# Side-chain swaps in a minibinder against a CptIN family toxin

The surface covered by the binder runs across several strands, their adjoining loops and a helical edge, and it mixes aromatic and aliphatic side chains with polar and charged ones. It belongs to a CptIN family toxin from a type III toxin-antitoxin system of Mycoplasma anserisalpingitidis. All structures and outcomes here are computed predictions of binding, not measurements.

Target sequence: MKVKEGYCYHIKDEFFIKFDSQNLLINKEDNGYRPHFYAIRDFENNEILWMIPISSRIKKYKKIMNDKFSKFNRCNTIVIGEFAHRQRAFLIQNAFPIKETYIDHIHVI

Starting binder, 76 residues: DDEFDEEFDEELEEAFGPEDYVDNLLQIWAEVQKIPSKKQRRRARRKMLRRLIKILKKSNSGIFSQIAEALEEFAQ

Predicted complex (target, then binder):
Amino acid sequence: MKVKEGYCYHIKDEFFIKFDSQNLLINKEDNGYRPHFYAIRDFENNEILWMIPISSRIKKYKKIMNDKFSKFNRCNTIVIGEFAHRQRAFLIQNAFPIKETYIDHIHVI
Amino acid sequence: DDEFDEEFDEELEEAFGPEDYVDNLLQIWAEVQKIPSKKQRRRARRKMLRRLIKILKKSNSGIFSQIAEALEEFAQ
Repeated sequence: MKVKEGYCYHIKDEFFIKFDSQNLLINKEDNGYRPHFYAIRDFENNEILWMIPISSRIKKYKKIMNDKFSKFNRCNTIVIGEFAHRQRAFLIQNAFPIKETYIDHIHVI
Repeated sequence: DDEFDEEFDEELEEAFGPEDYVDNLLQIWAEVQKIPSKKQRRRARRKMLRRLIKILKKSNSGIFSQIAEALEEFAQ
């Protein structure tokens, strides 16, 4: 499967077992929701994808953003943007590199 | 998080910059995830994300520009 930039994907569990041994990235299911990730291809290193965790839980992340604004006068950890005609929260502080071989399948909307 | 101490950054930038960047990136990321200090782990992760910022800035997509601007603030 060839991963296309600008789409969301699910990642194989073996990636997190191998590279996130302290379980610091969110891989928690919440109400049956499996995490999915926005893919950005590294132009100079085509084998590398940069993954950004993405969520449709807008109310939750807007509250977190507001709390950060109150505390720090900024929020540089979350961006709200449109993807597939819906608002999504991009959890940019948790972006990470991955090899394409660890992509499991495309996230169907 | 009053964490903008630069001591750790120079070590990671050297490991991050060599011609073997692709081959080492996942291992460097894995070692960063093992850092116990939340402050130092965040700082190390910011250095890794500078590559992503460069990639996003070459795009003219609106969402990529927003992400790049936020990451630049995060990476300071």

The binder meets the target through its second, third and fourth helices. Each mutant is built on, and compared with, the best design so far, called the baseline.

## 1. Binder position 63

Carrying isoleucine 63 to phenylalanine, the binder is predicted to bind better than the starting design. On helix 4, the isoleucine touches only target Phe90, whereas the phenylalanine also reaches target Val79 and Gly81. Binder Ile67 gives up its contacts with target Val79 and Phe90. A flat ring plausibly covers this strand surface better, since glycine has no side chain to obstruct it. The mutant becomes the baseline.

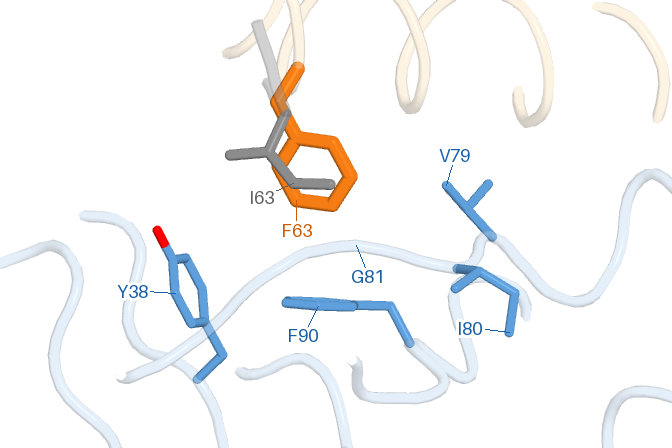
Binder isoleucine 63 to phenylalanine beside target Tyr38, Val79, Ile80, Gly81 and Phe90, with the old side chain gray, the new one orange and target residues blue. Throughout, dashed lines are the polar contacts of just the one model drawn; the text follows the consensus of the predictions, so the two can differ.

## 2. Binder position 22

Valine 22 to alanine, assessed against the target, gives a predicted gain in affinity. The smaller side chain on helix 2 keeps the valine's contacts with target Ile48 and Lys99 and adds Glu47. Binder Leu26 now reaches target Tyr102, although binder Lys34 loses a backbone hydrogen bond to target Gln22. Removing a branched side chain may let the helix settle closer at this end. The swap is carried forward.

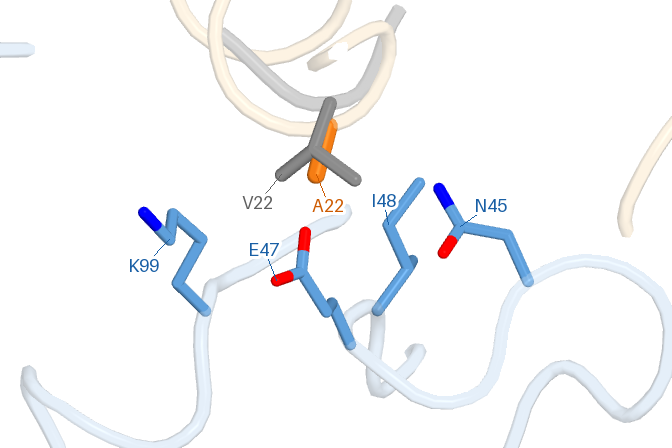
Binder valine 22 to alanine, with target Asn45, Glu47, Ile48 and Lys99.

## 3. Binder positions 29 and 66

The mutant combining tryptophan 29 to isoleucine with glutamine 66 to phenylalanine is predicted to be a much weaker binder than the baseline. It has no reliably modelled binding mode. In the baseline, binder Trp29 lies against target Phe96 and Pro97, and binder Gln66 against target Val79. Isoleucine cannot reproduce the broad face of an indole ring, which is a plausible cause, but the two swaps are not separated. Neither is kept.

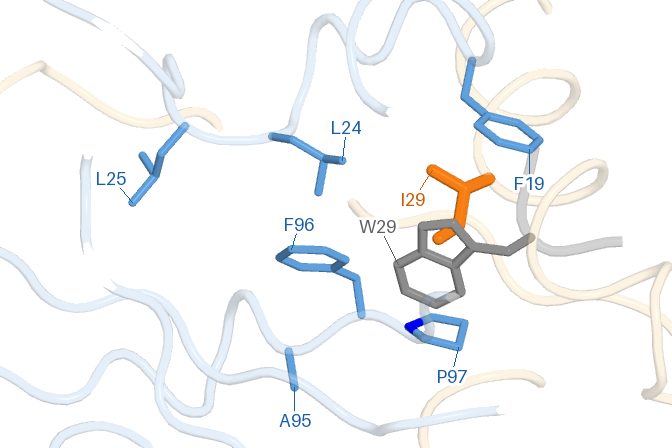
Binder tryptophan 29 to isoleucine, with target Phe19, Leu24, Leu25, Ala95, Phe96 and Pro97.

## 4. Binder positions 51 and 54

With arginine 51 to tryptophan and lysine 54 to tyrosine, the binder is impaired in predicted binding. On helix 3, Arg51 forms salt bridges with target Asp42 and Glu44 and rests on target Trp50, while binder Lys54 also pairs with target Glu44. The new tryptophan retains only the Trp50 contact, and the tyrosine lies against target Phe43. Binder Ala22, Leu26 and Leu52 also shed contacts. Aromatic packing appears to be a poor exchange for charge pairing at this acidic loop, and the baseline stands.

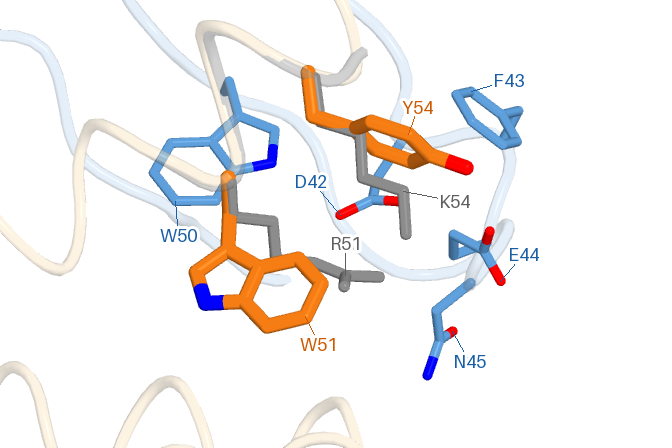
Binder arginine 51 to tryptophan and lysine 54 to tyrosine, with target Asp42, Phe43, Glu44, Asn45 and Trp50.

## 5. Binder positions 41, 54 and 73

Arginine 41 to tryptophan, lysine 54 to histidine and glutamate 73 to arginine together bring a large predicted loss in affinity. The mutant cannot be placed on the target with confidence. In the baseline, binder Arg41 only grazes target Leu24, and binder Glu73 is at the fringe of target Arg74 and Asn76. A mostly neutral histidine would probably forfeit the salt bridge from binder Lys54 to target Glu44, and an arginine at 73 would bring like charge near target Arg74. Either could contribute, and all three swaps are dropped.

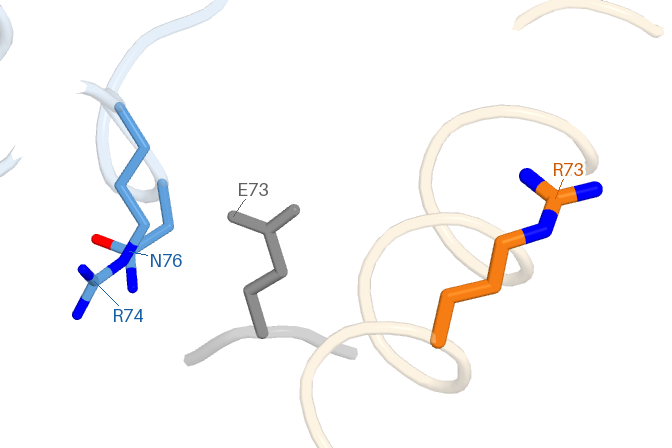
Binder glutamate 73 to arginine, with the mutant laid onto the earlier design's pose, near target Arg74 and Asn76.

## 6. Binder positions 29, 52 and 55

As a variant of the baseline, the mutant with tryptophan 29 to isoleucine, leucine 52 to methionine and isoleucine 55 to tyrosine is expected to bind far more weakly. No dependable complex emerges. Beyond the contacts of binder Trp29, the swaps put at risk the fit of binder Leu52 on target Ile40 and Trp50, and of binder Ile55 on target Asp42. The shared swap with mutant 3 casts suspicion on removing Trp29, although that change is never tested alone. The baseline is retained.

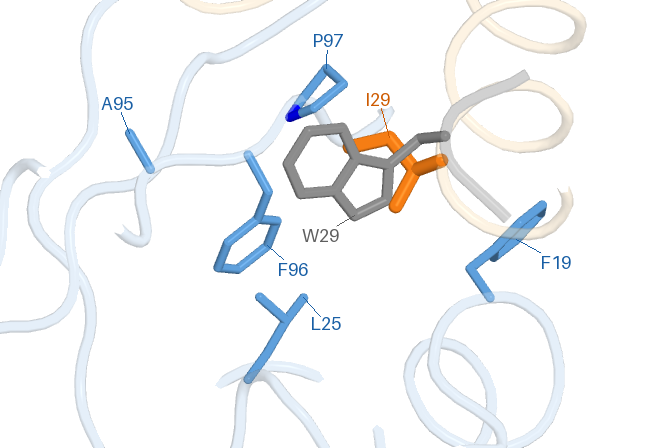
Binder tryptophan 29 to isoleucine, with the mutant laid onto the earlier design's pose, near target Phe19, Leu25, Ala95, Phe96 and Pro97.

## 7. Binder positions 26, 66 and 71

Carrying leucine 26 to tryptophan, glutamine 66 to arginine and leucine 71 to isoleucine, the binder is severely impaired in predicted binding. Its position on the target is uncertain. Binder Leu26 is normally surrounded by target Phe19, Pro97, Ile98, Lys99 and Tyr102, a pocket that may be too tight for tryptophan. The other swaps alter the binder side chains that touch target Val79 and Ile92, so the cause remains open. None is adopted.

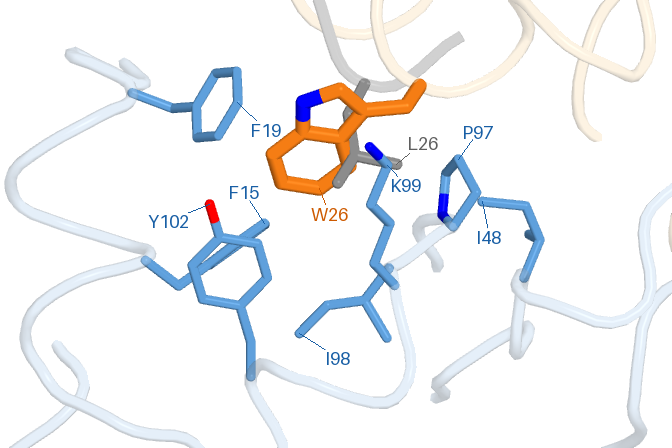
Binder leucine 26 to tryptophan, with target Phe15, Phe19, Ile48, Pro97, Ile98, Lys99 and Tyr102.

## 8. Binder positions 41, 63 and 74

For arginine 41 to histidine, phenylalanine 63 to serine and phenylalanine 74 to tyrosine, the computed result is a loss in affinity. Neither the histidine nor the serine holds a consistent contact, so position 63 no longer covers target Val79, Gly81 and Phe90. The tyrosine keeps target Asn76 and Gln93 and adds Thr77, while binder Ile67 shifts from target Ile92 to Phe90. Losing the ring at 63 is a likely cause, in keeping with mutant 1, but is not isolated here. The mutant is set aside.

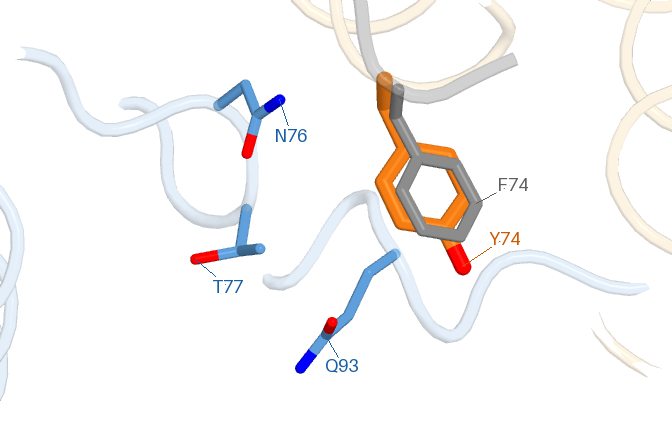
Binder phenylalanine 74 to tyrosine, with target Asn76, Thr77 and Gln93.

## 9. Binder position 67

Isoleucine 67 to lysine is predicted to make a far weaker binder of the target. The isoleucine sits against target Ile92 from helix 4, and with lysine there is no credible bound arrangement. This single swap probably forces a charge into a hydrophobic patch, where it would lose contact with water without gaining a partner. Ile67 stays.

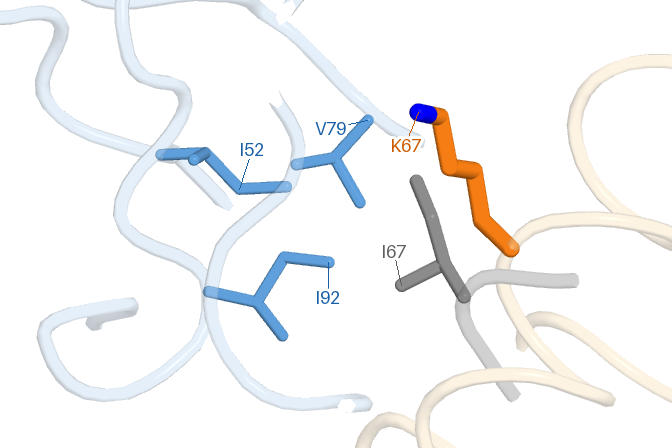
Binder isoleucine 67 to lysine, with target Ile52, Val79 and Ile92.

## 10. Binder positions 54 and 74

With lysine 54 to arginine and phenylalanine 74 to tyrosine, the binder improves on the baseline in predicted binding. The arginine preserves the salt bridge to target Glu44, and the tyrosine preserves the packing on target Asn76 and Gln93. Unchanged contacts do not explain the gain, although arginine can pair with a carboxylate in more ways and a hydroxyl suits polar loops. Tyr74 also appears in mutant 8, where the other swaps obscure its effect. Both changes enter the baseline.

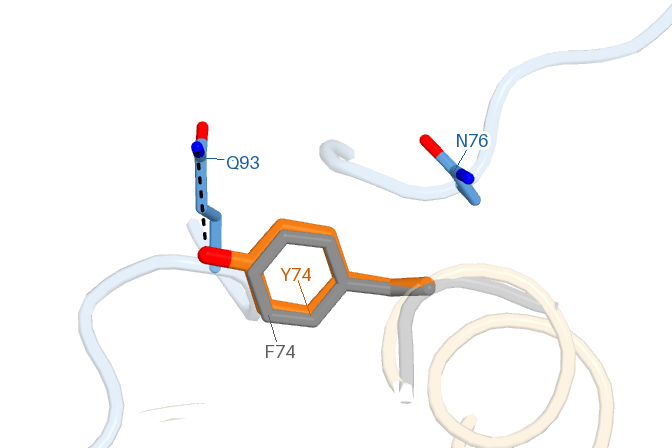
Binder phenylalanine 74 to tyrosine, with target Asn76 and Gln93.

## 11. Binder positions 21, 33 and 70

Tyrosine 21 to tryptophan, glutamine 33 to asparagine and alanine 70 to threonine jointly yield a modelled gain in affinity. The tryptophan adds target Glu44 to the existing contact with Asn45. Where the glutamine only brushes the target, the shorter asparagine hydrogen-bonds to the backbone of target Phe19. The threonine firms up the alanine's marginal contacts with target Asn76, Val79 and Ile92. Binder Trp29 also gains target Leu25, while binder Ala22 and Ile55 lose contacts. Any of the three swaps could help, and all are carried forward.

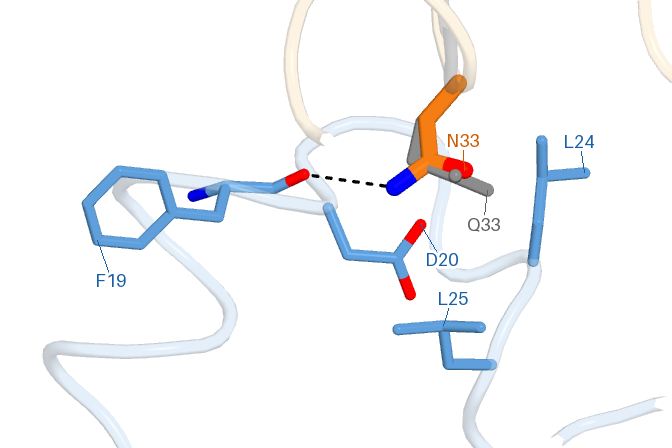
Binder glutamine 33 to asparagine, with target Phe19, Asp20, Leu24 and Leu25.

## 12. Binder positions 30, 55 and 63

The mutant with alanine 30 to glycine, isoleucine 55 to valine and phenylalanine 63 to leucine is predicted to bind about as well as the baseline. Each side chain shrinks. Glycine nearly loses target Phe19, valine keeps target Asp42 and Phe43 but not Trp50, and leucine retains only target Phe90. Binder Ile67 regains target Val79 and Phe90, which may compensate for the missing ring. With no clear advantage, the swaps are not adopted.

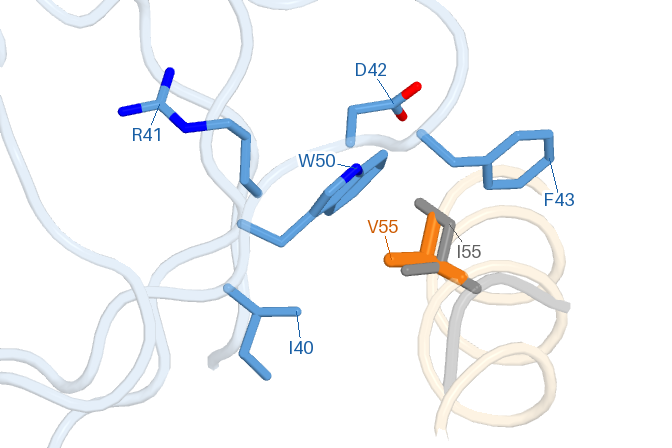
Binder isoleucine 55 to valine, with target Ile40, Arg41, Asp42, Phe43 and Trp50.

## 13. Binder position 30

Carrying alanine 30 to isoleucine, the binder is strongly impaired in predicted binding. Both side chains lie against target Phe19, so the contacts alone do not account for the drop. Because glycine is tolerated within mutant 12, a reasonable inference is that this spot on helix 2 has little room for a bulky, branched residue. Ala30 remains.

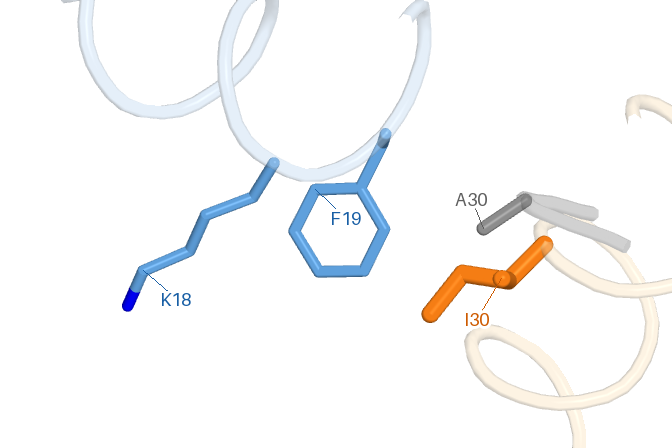
Binder alanine 30 to isoleucine, with target Lys18 and Phe19.

## 14. Binder position 21

Tryptophan 21 to glutamate produces essentially no change in computed affinity. Packing on target Glu44 and Asn45 gives way to a hydrogen bond with Asn45, and binder Pro18 gains a backbone hydrogen bond to the same residue. Binder Ala22 and Leu25 pick up contacts, but binder Arg51 loses its salt bridge to target Glu44 and binder Leu52 leaves target Ile40. Gains and losses appear to cancel, and the baseline keeps its tryptophan.

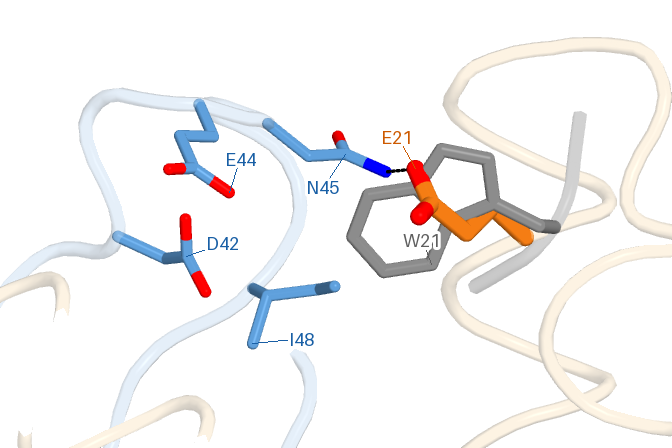
Binder tryptophan 21 to glutamate, with target Asp42, Glu44, Asn45 and Ile48.

## 15. Binder positions 21, 55 and 64

Combining tryptophan 21 to glutamate, isoleucine 55 to valine and phenylalanine 64 to histidine makes a predicted stronger binder than the baseline. Binder Glu21 and Pro18 again hydrogen-bond to target Asn45, and the valine stays on target Asp42 and Phe43. Whereas the phenylalanine packs on target Tyr38 and Ile40, the histidine contacts target Glu5 and Tyr38 and hydrogen-bonds to the latter. Binder Glu19 also comes near the like-charged target Glu47. The first two swaps appear earlier in neutral mutants, which points toward the histidine without isolating it. All three join the baseline.

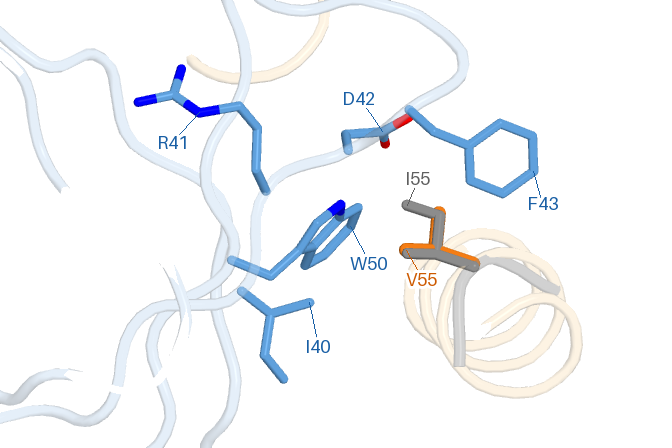
Binder isoleucine 55 to valine, with target Ile40, Arg41, Asp42, Phe43 and Trp50.

## 16. Binder positions 34 and 64

With lysine 34 to phenylalanine and histidine 64 to phenylalanine, predicted binding falls sharply. Position 34 trades a backbone hydrogen bond with target Gln22 for packing on target Ser21. Position 64 regains target Ile40 but cannot hydrogen-bond to target Tyr38, and binder Pro18 loses its bond to target Asn45. The loss of polar contacts may be responsible, but earlier baselines tolerate Phe64, so the swap at 34 may matter as well. Neither is kept.

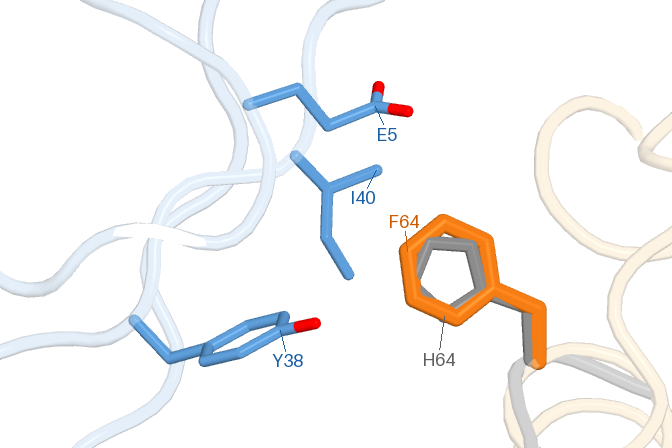
Binder histidine 64 to phenylalanine, with target Glu5, Tyr38 and Ile40.

## 17. Binder position 19

Glutamate 19 to arginine leaves modelled affinity about the same. The swap removes the like-charge approach to target Glu47, but the arginine only skims target Glu47 and Lys99 and forms no salt bridge. Binder Trp29 also loses contact with target Asp20. The repulsion may cost little at this edge of the interface, and the baseline is unchanged.

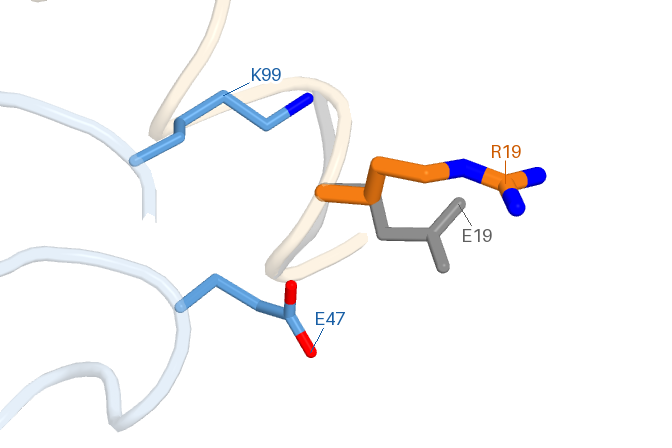
Binder glutamate 19 to arginine, with target Glu47 and Lys99.

## The resulting design

The best design is mutant 15, which has a confidently modelled interface and is predicted to bind far better than the starting binder. It differs from the start by Glu21, Ala22, Asn33, Arg54, Val55, Phe63, His64, Thr70 and Tyr74.

Final sequence: DDEFDEEFDEELEEAFGPEDEADNLLQIWAEVNKIPSKKQRRRARRKMLRRLIRVLKKSNSGFHSQIAETLEEYAQ

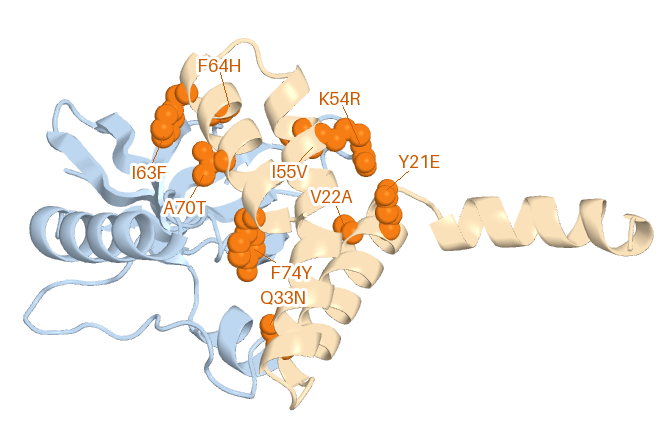
The whole final complex, with the target pale blue, the binder pale orange and side chains that differ from the start as orange spheres.

## What the predictions favor against this target

On binder helix 2, the predictions favor Leu26 and Trp29 over the hydrophobic patch around target Phe19 and Pro97, with small residues at binder positions 22 and 30. Binder Asn33 offers a hydrogen bond to the target backbone, while position 21 accepts either an aromatic or an acidic side chain.

On helix 3, they favor positive charge at positions 51 and 54, facing target Asp42 and Glu44, with Leu52 on target Ile40 and Trp50. On helix 4, they favor a sizeable hydrophobe at 63, preferably phenylalanine, over target Phe90, and Ile67 against target Ile92. Binder His64, Thr70 and Tyr74 combine packing with polar groups along the margins, although each arrives alongside other swaps.

The clearest changes to avoid are a bulky, branched residue at binder position 30 and a lysine at 67, each of which alone causes a large predicted loss. Combined swaps also argue, less directly, against shrinking binder Trp29, enlarging Leu26, placing serine at 63 or phenylalanine at 34, and removing the positive charges that face the target's acidic loop.